Sequence changes in a nanobody modelled against a MarR-type domain

The starting design was a 125-residue nanobody (VHH), modelled with its three CDR loops against a largely helical surface. Its target was an HTH marR-type domain-containing protein from the Bacteroidota/Chlorobiota group, possibly a single domain of that protein. No binding was measured, and every structure and outcome here came from computational prediction.

Target sequence: MNQTYSTCVAMERASDLFLSLHNLNAKLMKSMDAHLSMHGISFTEYHILHTLSEASNQTMSRIDLARSVELSASGVTRLIAPMEKLGMVKKEKHPRDARKSLVKLSDSGQRVLEDSSVTFNETSATLFVTLSETQQSKMNQLCARVKR

Starting nanobody sequence: QVQLVETGGGLVQTGGSLRLSCKASGRTFSLNAMGWFRQAPGKERDFVAKIRVYTGGTTYADSVKGRFTISRDNASNMVYLLMNNLKPEDTAVYYCAALKLIGYNPRRPEAYDYWGQGTQVTVSS

Computed backbone of the complex, before any changes:
Amino acid sequence: MNQTYSTCVAMERASDLFLSLHNLNAKLMKSMDAHLSMHGISFTEYHILHTLSEASNQTMSRIDLARSVELSASGVTRLIAPMEKLGMVKKEKHPRDARKSLVKLSDSGQRVLEDSSVTFNETSATLFVTLSETQQSKMNQLCARVKR
Amino acid sequence: QVQLVETGGGLVQTGGSLRLSCKASGRTFSLNAMGWFRQAPGKERDFVAKIRVYTGGTTYADSVKGRFTISRDNASNMVYLLMNNLKPEDTAVYYCAALKLIGYNPRRPEAYDYWGQGTQVTVSS
């Protein structure tokens, strides 16, 4: 085997890994969304509620929220509108810049987050049931090593 | 199953610095986050900072943001709290805490499964 062949095989293996992770994530997300639907939310909405709960005063700008959950600003806006209508979050004006939109976790949103966290953790355990605790920890370690 | 031991507390003057350390031992591969709480006399335990074990994402209380830095050494299962520009209001017993499950509000003590015994930090005028 020459150097060119070995390099091509390594590139093909990395590309296969990327596709495998993409396809796995798509299947995991579909299952998670299905289980979270009993709480009236998707995983992405769960992630928004959780991220707000960790923020100071449970409030974030829309731009910071989008960055934290890996969505575009328009993507967050489309999700926040129905979440506000259902009372899970509140829109607020920035005290020093009225052009900035803030999003705050409501008491109802906190209750939805708490209830759905049980489902999230149980579903996650089920999704990875074929892996031992050691194997799950190793996967987390390997994921952390991937350059981002 | 997980044991947490804090070190590094002590007496320091206003404006000074301390670094707290927390060593986790036992079944530490089950942990998803570690953090610090503090309790002043007659007060409830207050959130200080948290770090996610595998991603390194950090969260801080407003009162310490910009002054305190939480960090972790993955190889040693050590978590550190570097406390700069200390004020008398920072005087408290500092507790290391760890949690197994994500998705709960990590600013609340009830989210944490394991606790250390605490280390005293006293900031004099």

Residues are numbered sequentially along each chain, without an antibody numbering scheme. In the binder's CDR1, R27 formed a salt bridge with target E133, and F29 lay against target E133 and S137. In CDR2, K50 and R52 both paired with target E54, while binder Y54 hydrogen-bonded to target S137 and rested on N140 and Q141. Framework residue D62 hydrogen-bonded to target S56.

CDR3 covered the middle of the site. L101 and I102 lay against target N121 and F120, respectively, the G103 backbone hydrogen-bonded to target Y46, H50 and S117, and Y104 rested on target S117. P106 and R107 met target E54, and R108 formed a salt bridge with target E114.

Each mutant was built from, and compared with, the best design so far, called the template. All changes were in the binder.

Mutant 1. With Y54S in CDR2 and R108K in CDR3, the nanobody was predicted to bind worse. Serine kept a hydroxyl but lacked the ring that had reached target N140 and Q141, and lysine kept the charge that had paired with target E114 but offered fewer hydrogen-bonding groups. The complex could not be modelled with confidence, so neither change could be singled out.

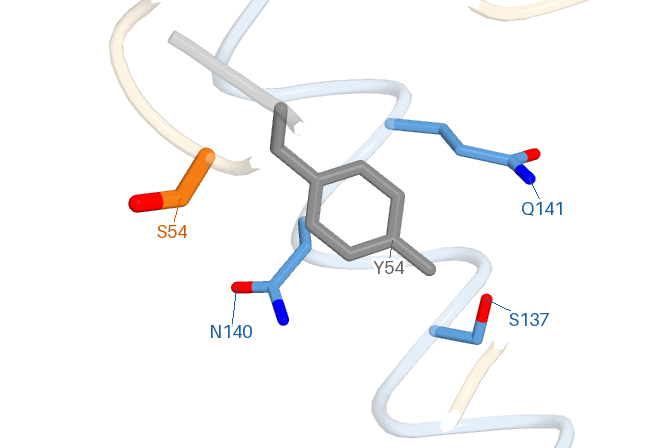
Y54S beside target S137, N140 and Q141, with the old side chain gray, the new one orange and target residues blue. These views use one predicted model apiece and draw its polar contacts as dashes; some don't hold up in repeat predictions, and the text doesn't count them.

Mutant 2. R52W and Y54K, both in CDR2, gave what was expected to be a weaker binder. Tryptophan could not replace the salt bridge from R52 to target E54, and lysine put a flexible, charged chain where a ring had rested on target N140 and Q141. No reliable pose emerged, and either loss might have been responsible.

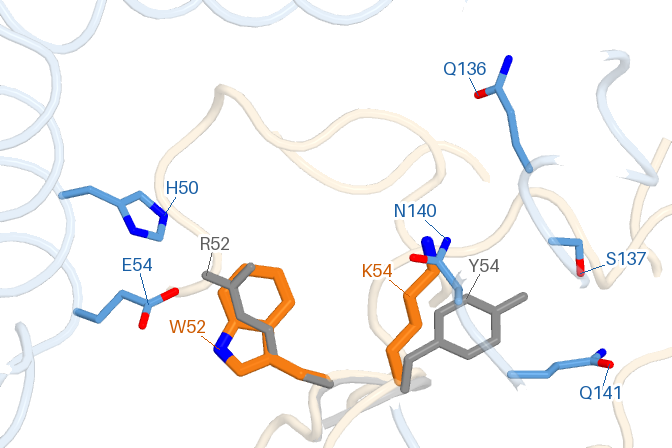
R52W and Y54K, laid onto the template's pose, with target residues including E54, S137 and N140.

Mutant 3. The modelled interface deteriorated with R107K and R108Y in CDR3. R107 had lain against target E54 and hydrogen-bonded to its backbone, a role that may have suited arginine's broad, flat tip better than lysine's amine. Tyrosine removed the charge facing target E114. The mutant's placement was too uncertain to test either explanation.

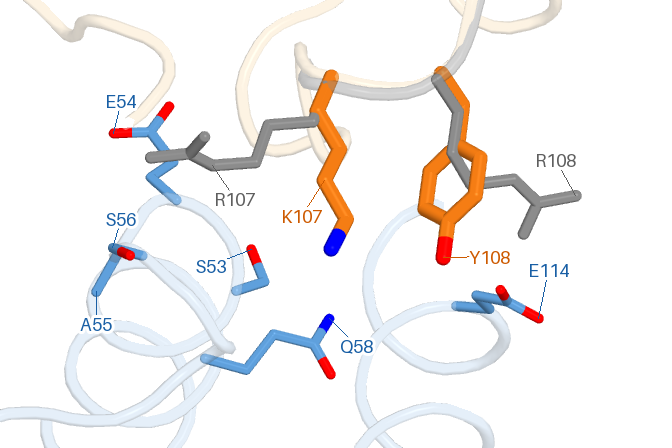
R107K and R108Y, laid onto the template's pose, with target residues including E54, A55 and E114.

Mutant 4. F29P in CDR1, together with R108K, left predicted binding about the same. Proline only grazed target E133 and S137, where phenylalanine had packed, and K108 found no lasting partner. Unless the changes offset each other, neither the ring nor the salt bridge to target E114 was essential. That made Y54S the likelier problem in mutant 1.

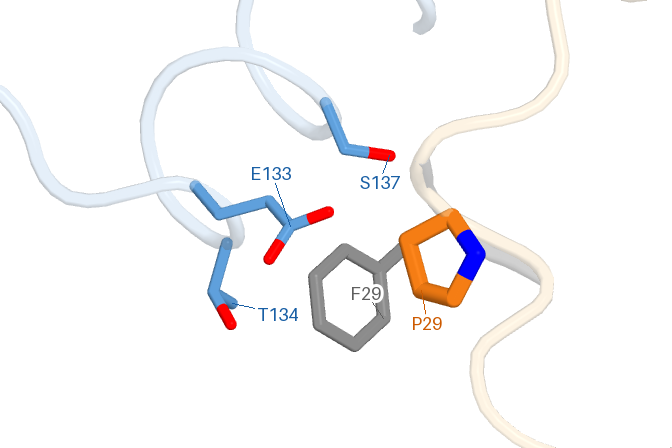
F29P beside target E133, T134 and S137.

Mutant 5. Y54I in CDR2 and G103A in CDR3 were predicted to weaken binding. Isoleucine was hydrophobic but had no hydroxyl to offer target S137. Alanine added a methyl group where the glycine backbone had bonded to target Y46, H50 and S117. With no trustworthy pose, their effects could not be separated.

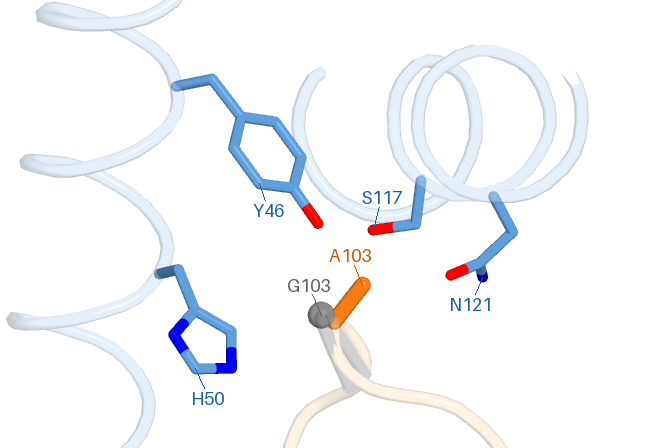
G103A with target Y46, H50, S117 and N121.

Mutant 6. The pair R27S in CDR1 and R108T in CDR3 was expected to make a weaker binder. Short, neutral side chains replaced the arginines that had paired with target E133 and E114, and the model settled on no dependable pose. Since mutant 4 had tolerated losing the bridge to E114, the loss at position 27, or the combined loss of charge, was the more plausible cause.

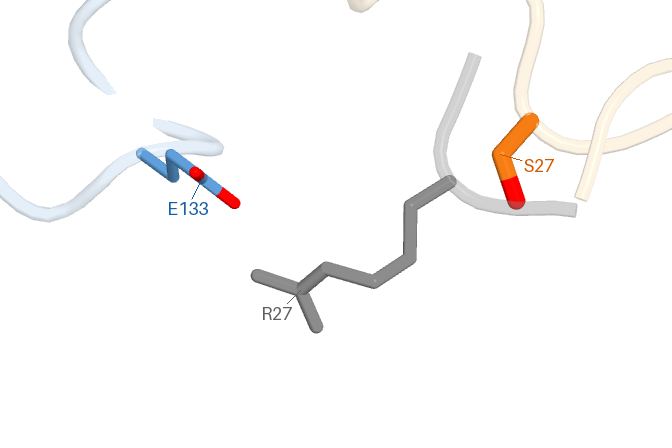
R27S beside target E133.

Mutant 7. With F29L alone, the modelled interface improved. Phenylalanine had lain against target E133 and S137, whereas leucine packed against S137 only, so added contacts did not explain the gain. A smaller, more adaptable hydrophobic side chain may simply have fitted this helix better. This mutant became the template.

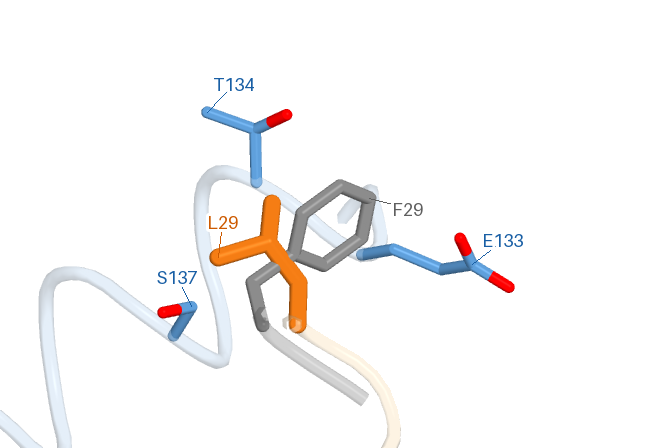
F29L beside target E133, T134 and S137.

Mutant 8. Changing the same position again, L29S, gave a nanobody predicted to bind worse. Leucine had rested on target S137, but with serine the complex could not be placed reliably. Phenylalanine, proline and leucine had all supported a pose, which suggested that this position needed some nonpolar surface, even opposite polar target residues.

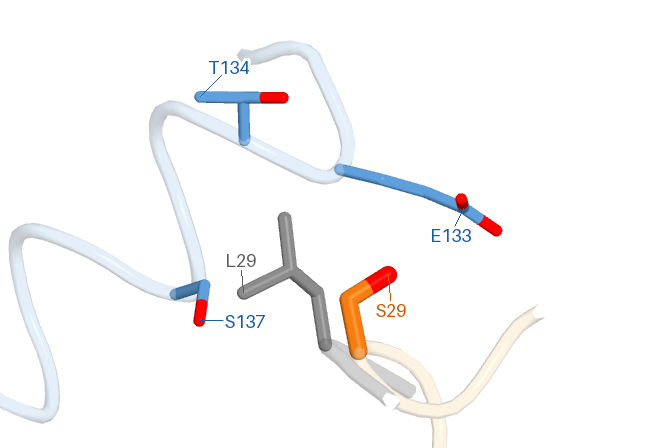
L29S beside target E133, T134 and S137.

Mutant 9. Y104A and N105Y, neighbours in CDR3, gave what was expected to be a much stronger binder. In the template, Y104 only brushed target H50 and S117, and N105 lay loosely near target S53, Q58 and Q110. Now A104 packed against target L113 and E114 and hydrogen-bonded through its backbone to Q110, while Y105 lay against Q110 and E114 and hydrogen-bonded to E114. Elsewhere, binder I102 gained contact with target H50, and P106 with target S53. Binder Y54 lost contact with target Q141, and G103 lost its bond to target S117. Moving the ring one position along apparently let the loop sit closer to the helix, although neither change was tried alone. Both were carried into the new template.

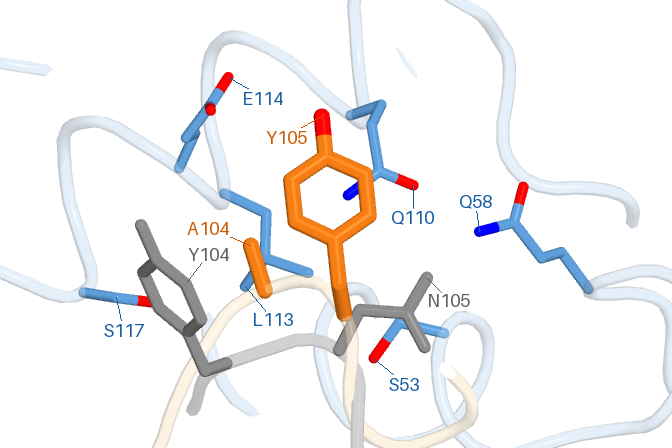
Y104A and N105Y with target residues including Q110, L113 and E114.

Mutant 10. Predicted binding improved with R27H in CDR1 and G103N in CDR3. Histidine traded the salt bridge to target E133 for a hydrogen bond and packing against the same residue, suggesting that a full positive charge was unnecessary. N103 kept the backbone bond to target H50 that glycine had made, so glycine was not required in this loop. The contacts did not reveal which change helped, and the template took on both.

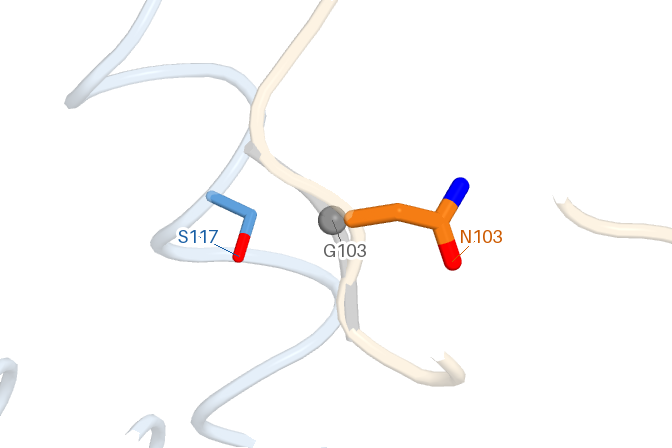
G103N beside target S117.

Mutant 11. S30K in CDR1 and R107N in CDR3 made the modelled interface deteriorate. Lysine packed against target E133, which serine had scarcely reached. R107 had by now been bonding to the backbone of target E54 and A55 and lying against E54 and S56, and asparagine retained only the bond to E54. The shorter side chain's lost contacts probably outweighed anything gained at position 30.

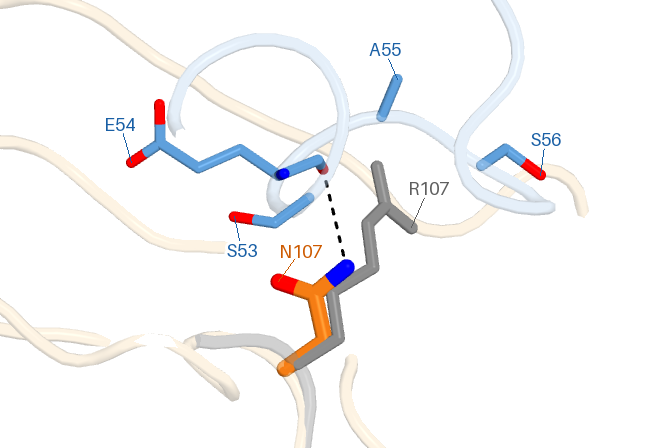
R107N with target S53, E54, A55 and S56.

Mutant 12. The single change A104D in CDR3 was predicted to bind far worse, and no credible pose remained. Alanine had fitted against target L113 and E114 with its backbone bonded to Q110. Aspartate would have brought extra bulk and a negative charge next to a leucine and a glutamate, so crowding and repulsion were both plausible causes.

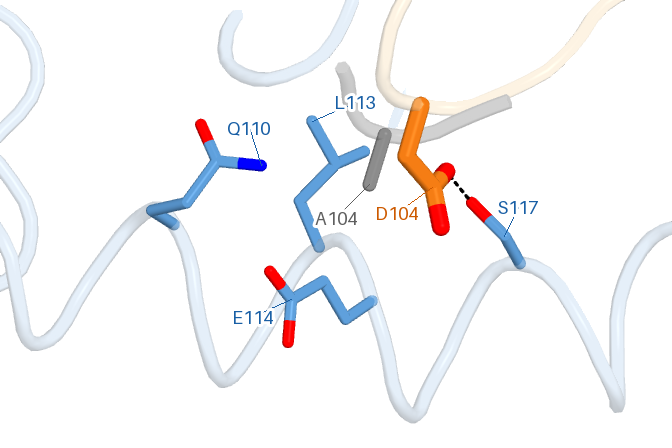
A104D with target Q110, L113, E114 and S117.

Mutant 13. S30A in CDR1 made no appreciable difference to the modelled interface. Both side chains made only glancing contact with target E133, so the hydroxyl appeared to contribute little. The template kept serine.

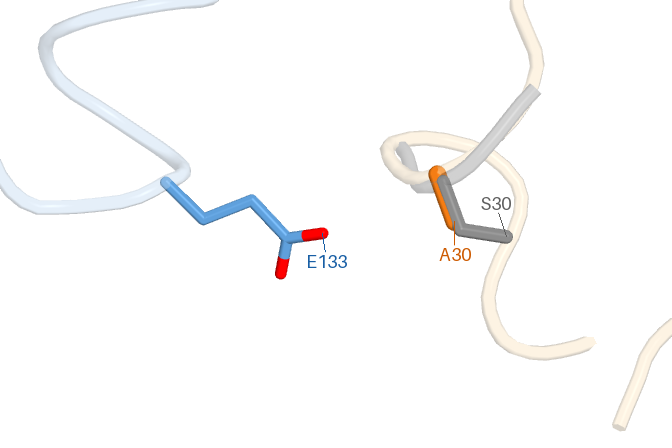
S30A beside target E133.

Mutant 14. Combining Y54K in CDR2 with A104V in CDR3 was expected to give a far weaker binder. Lysine removed the tyrosine that had bonded to target S137 and rested on S137 and N140. Valine, though nonpolar, added a branch where alanine had sat close to target L113 and E114. The pose became unreliable, and either change could have accounted for it.

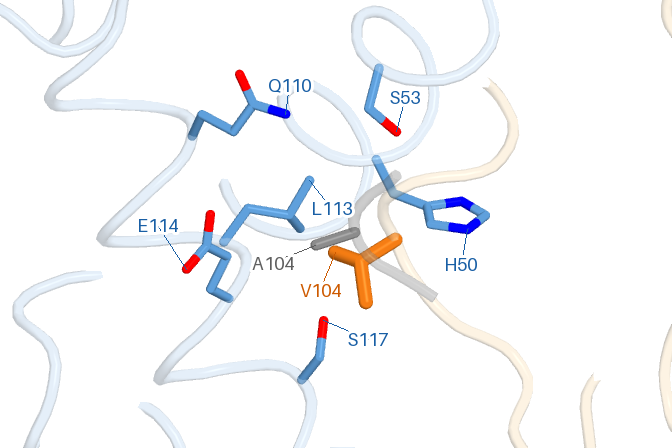
A104V with target residues including Q110, L113 and E114.

Mutant 15. The modelled interface deteriorated sharply with A104Q and R107Q in CDR3. One glutamine lengthened the side chain facing target L113 and E114, and the other removed the arginine spanning target E54 to S56. No convincing pose was found. Crowding at position 104 would fit the aspartate and valine results, since the original tyrosine had been accommodated only with different, looser contacts, but R107Q might also have contributed.

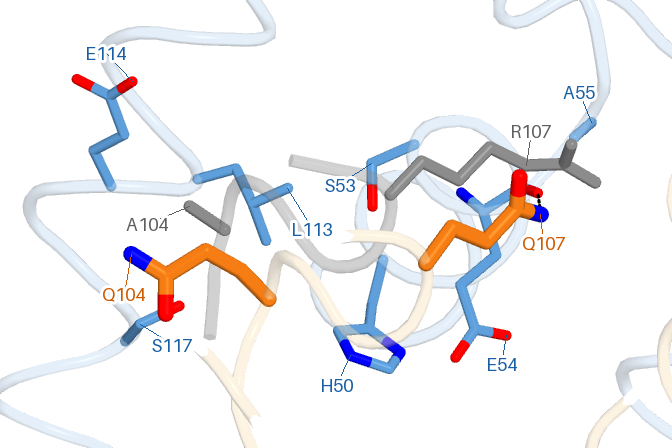
A104Q and R107Q with target residues including E54, A55, L113 and E114.

Mutant 16. With L29N in CDR1 and R107G in CDR3, the nanobody was predicted to bind much worse. Polar asparagine replaced a leucine that by then rested on both target E133 and S137, and glycine left no side chain to reach target E54 to S56. The complex could not be positioned with confidence. Both changes resembled earlier unfavorable ones, but their shares were unknown.

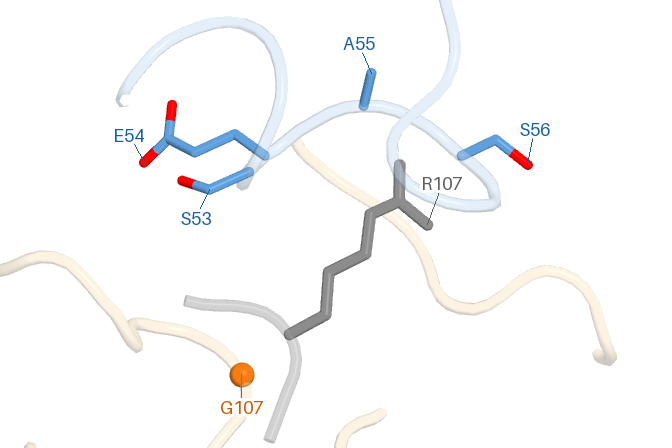
R107G with target S53, E54, A55 and S56.

The best design overall was mutant 10, carrying R27H, F29L, G103N, Y104A and N105Y. Its interface was modelled with confidence, and it was expected to be a far stronger binder than the starting design.

Final nanobody sequence: QVQLVETGGGLVQTGGSLRLSCKASGHTLSLNAMGWFRQAPGKERDFVAKIRVYTGGTTYADSVKGRFTISRDNASNMVYLLMNNLKPEDTAVYYCAALKLINAYPRRPEAYDYWGQGTQVTVSS

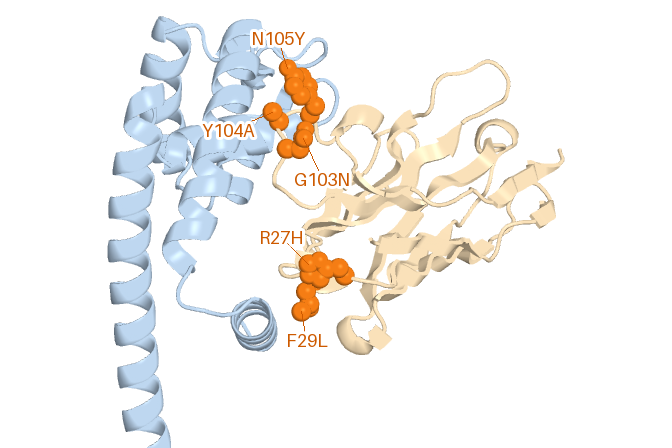
The whole final complex, with the target pale blue, the binder pale orange and side chains that differ from the start shown as orange spheres.

On this target, the predictions favored a CDR3 lying close against target Q110, L113 and E114, with a small alanine at binder position 104 and a tyrosine at 105 that could both pack and hydrogen-bond. Nearby, binder L101 and I102 supplied nonpolar contact with target N121, F120 and H50, supported by backbone bonds from I102 and N103, though 101 and 102 were never varied.

Around target E54, the favored design kept salt bridges from binder K50 and R52, packing from T59 and P106, and an arginine at 107 long enough to reach the loop at target A55 and S56. On the helix bearing target E133, S137 and N140, the predictions favored a hydrogen-bonding side chain such as histidine at binder position 27, a medium-sized hydrophobic one at 29 and tyrosine at 54. Binder positions 30 and 108 appeared to matter less.

The clearest things to avoid were aspartate at binder position 104 and serine at 29, each predicted to weaken binding on its own. Enlarging A104 in other ways, or replacing binder R52, Y54 or R107, was also disfavored, although that evidence came entirely from paired changes.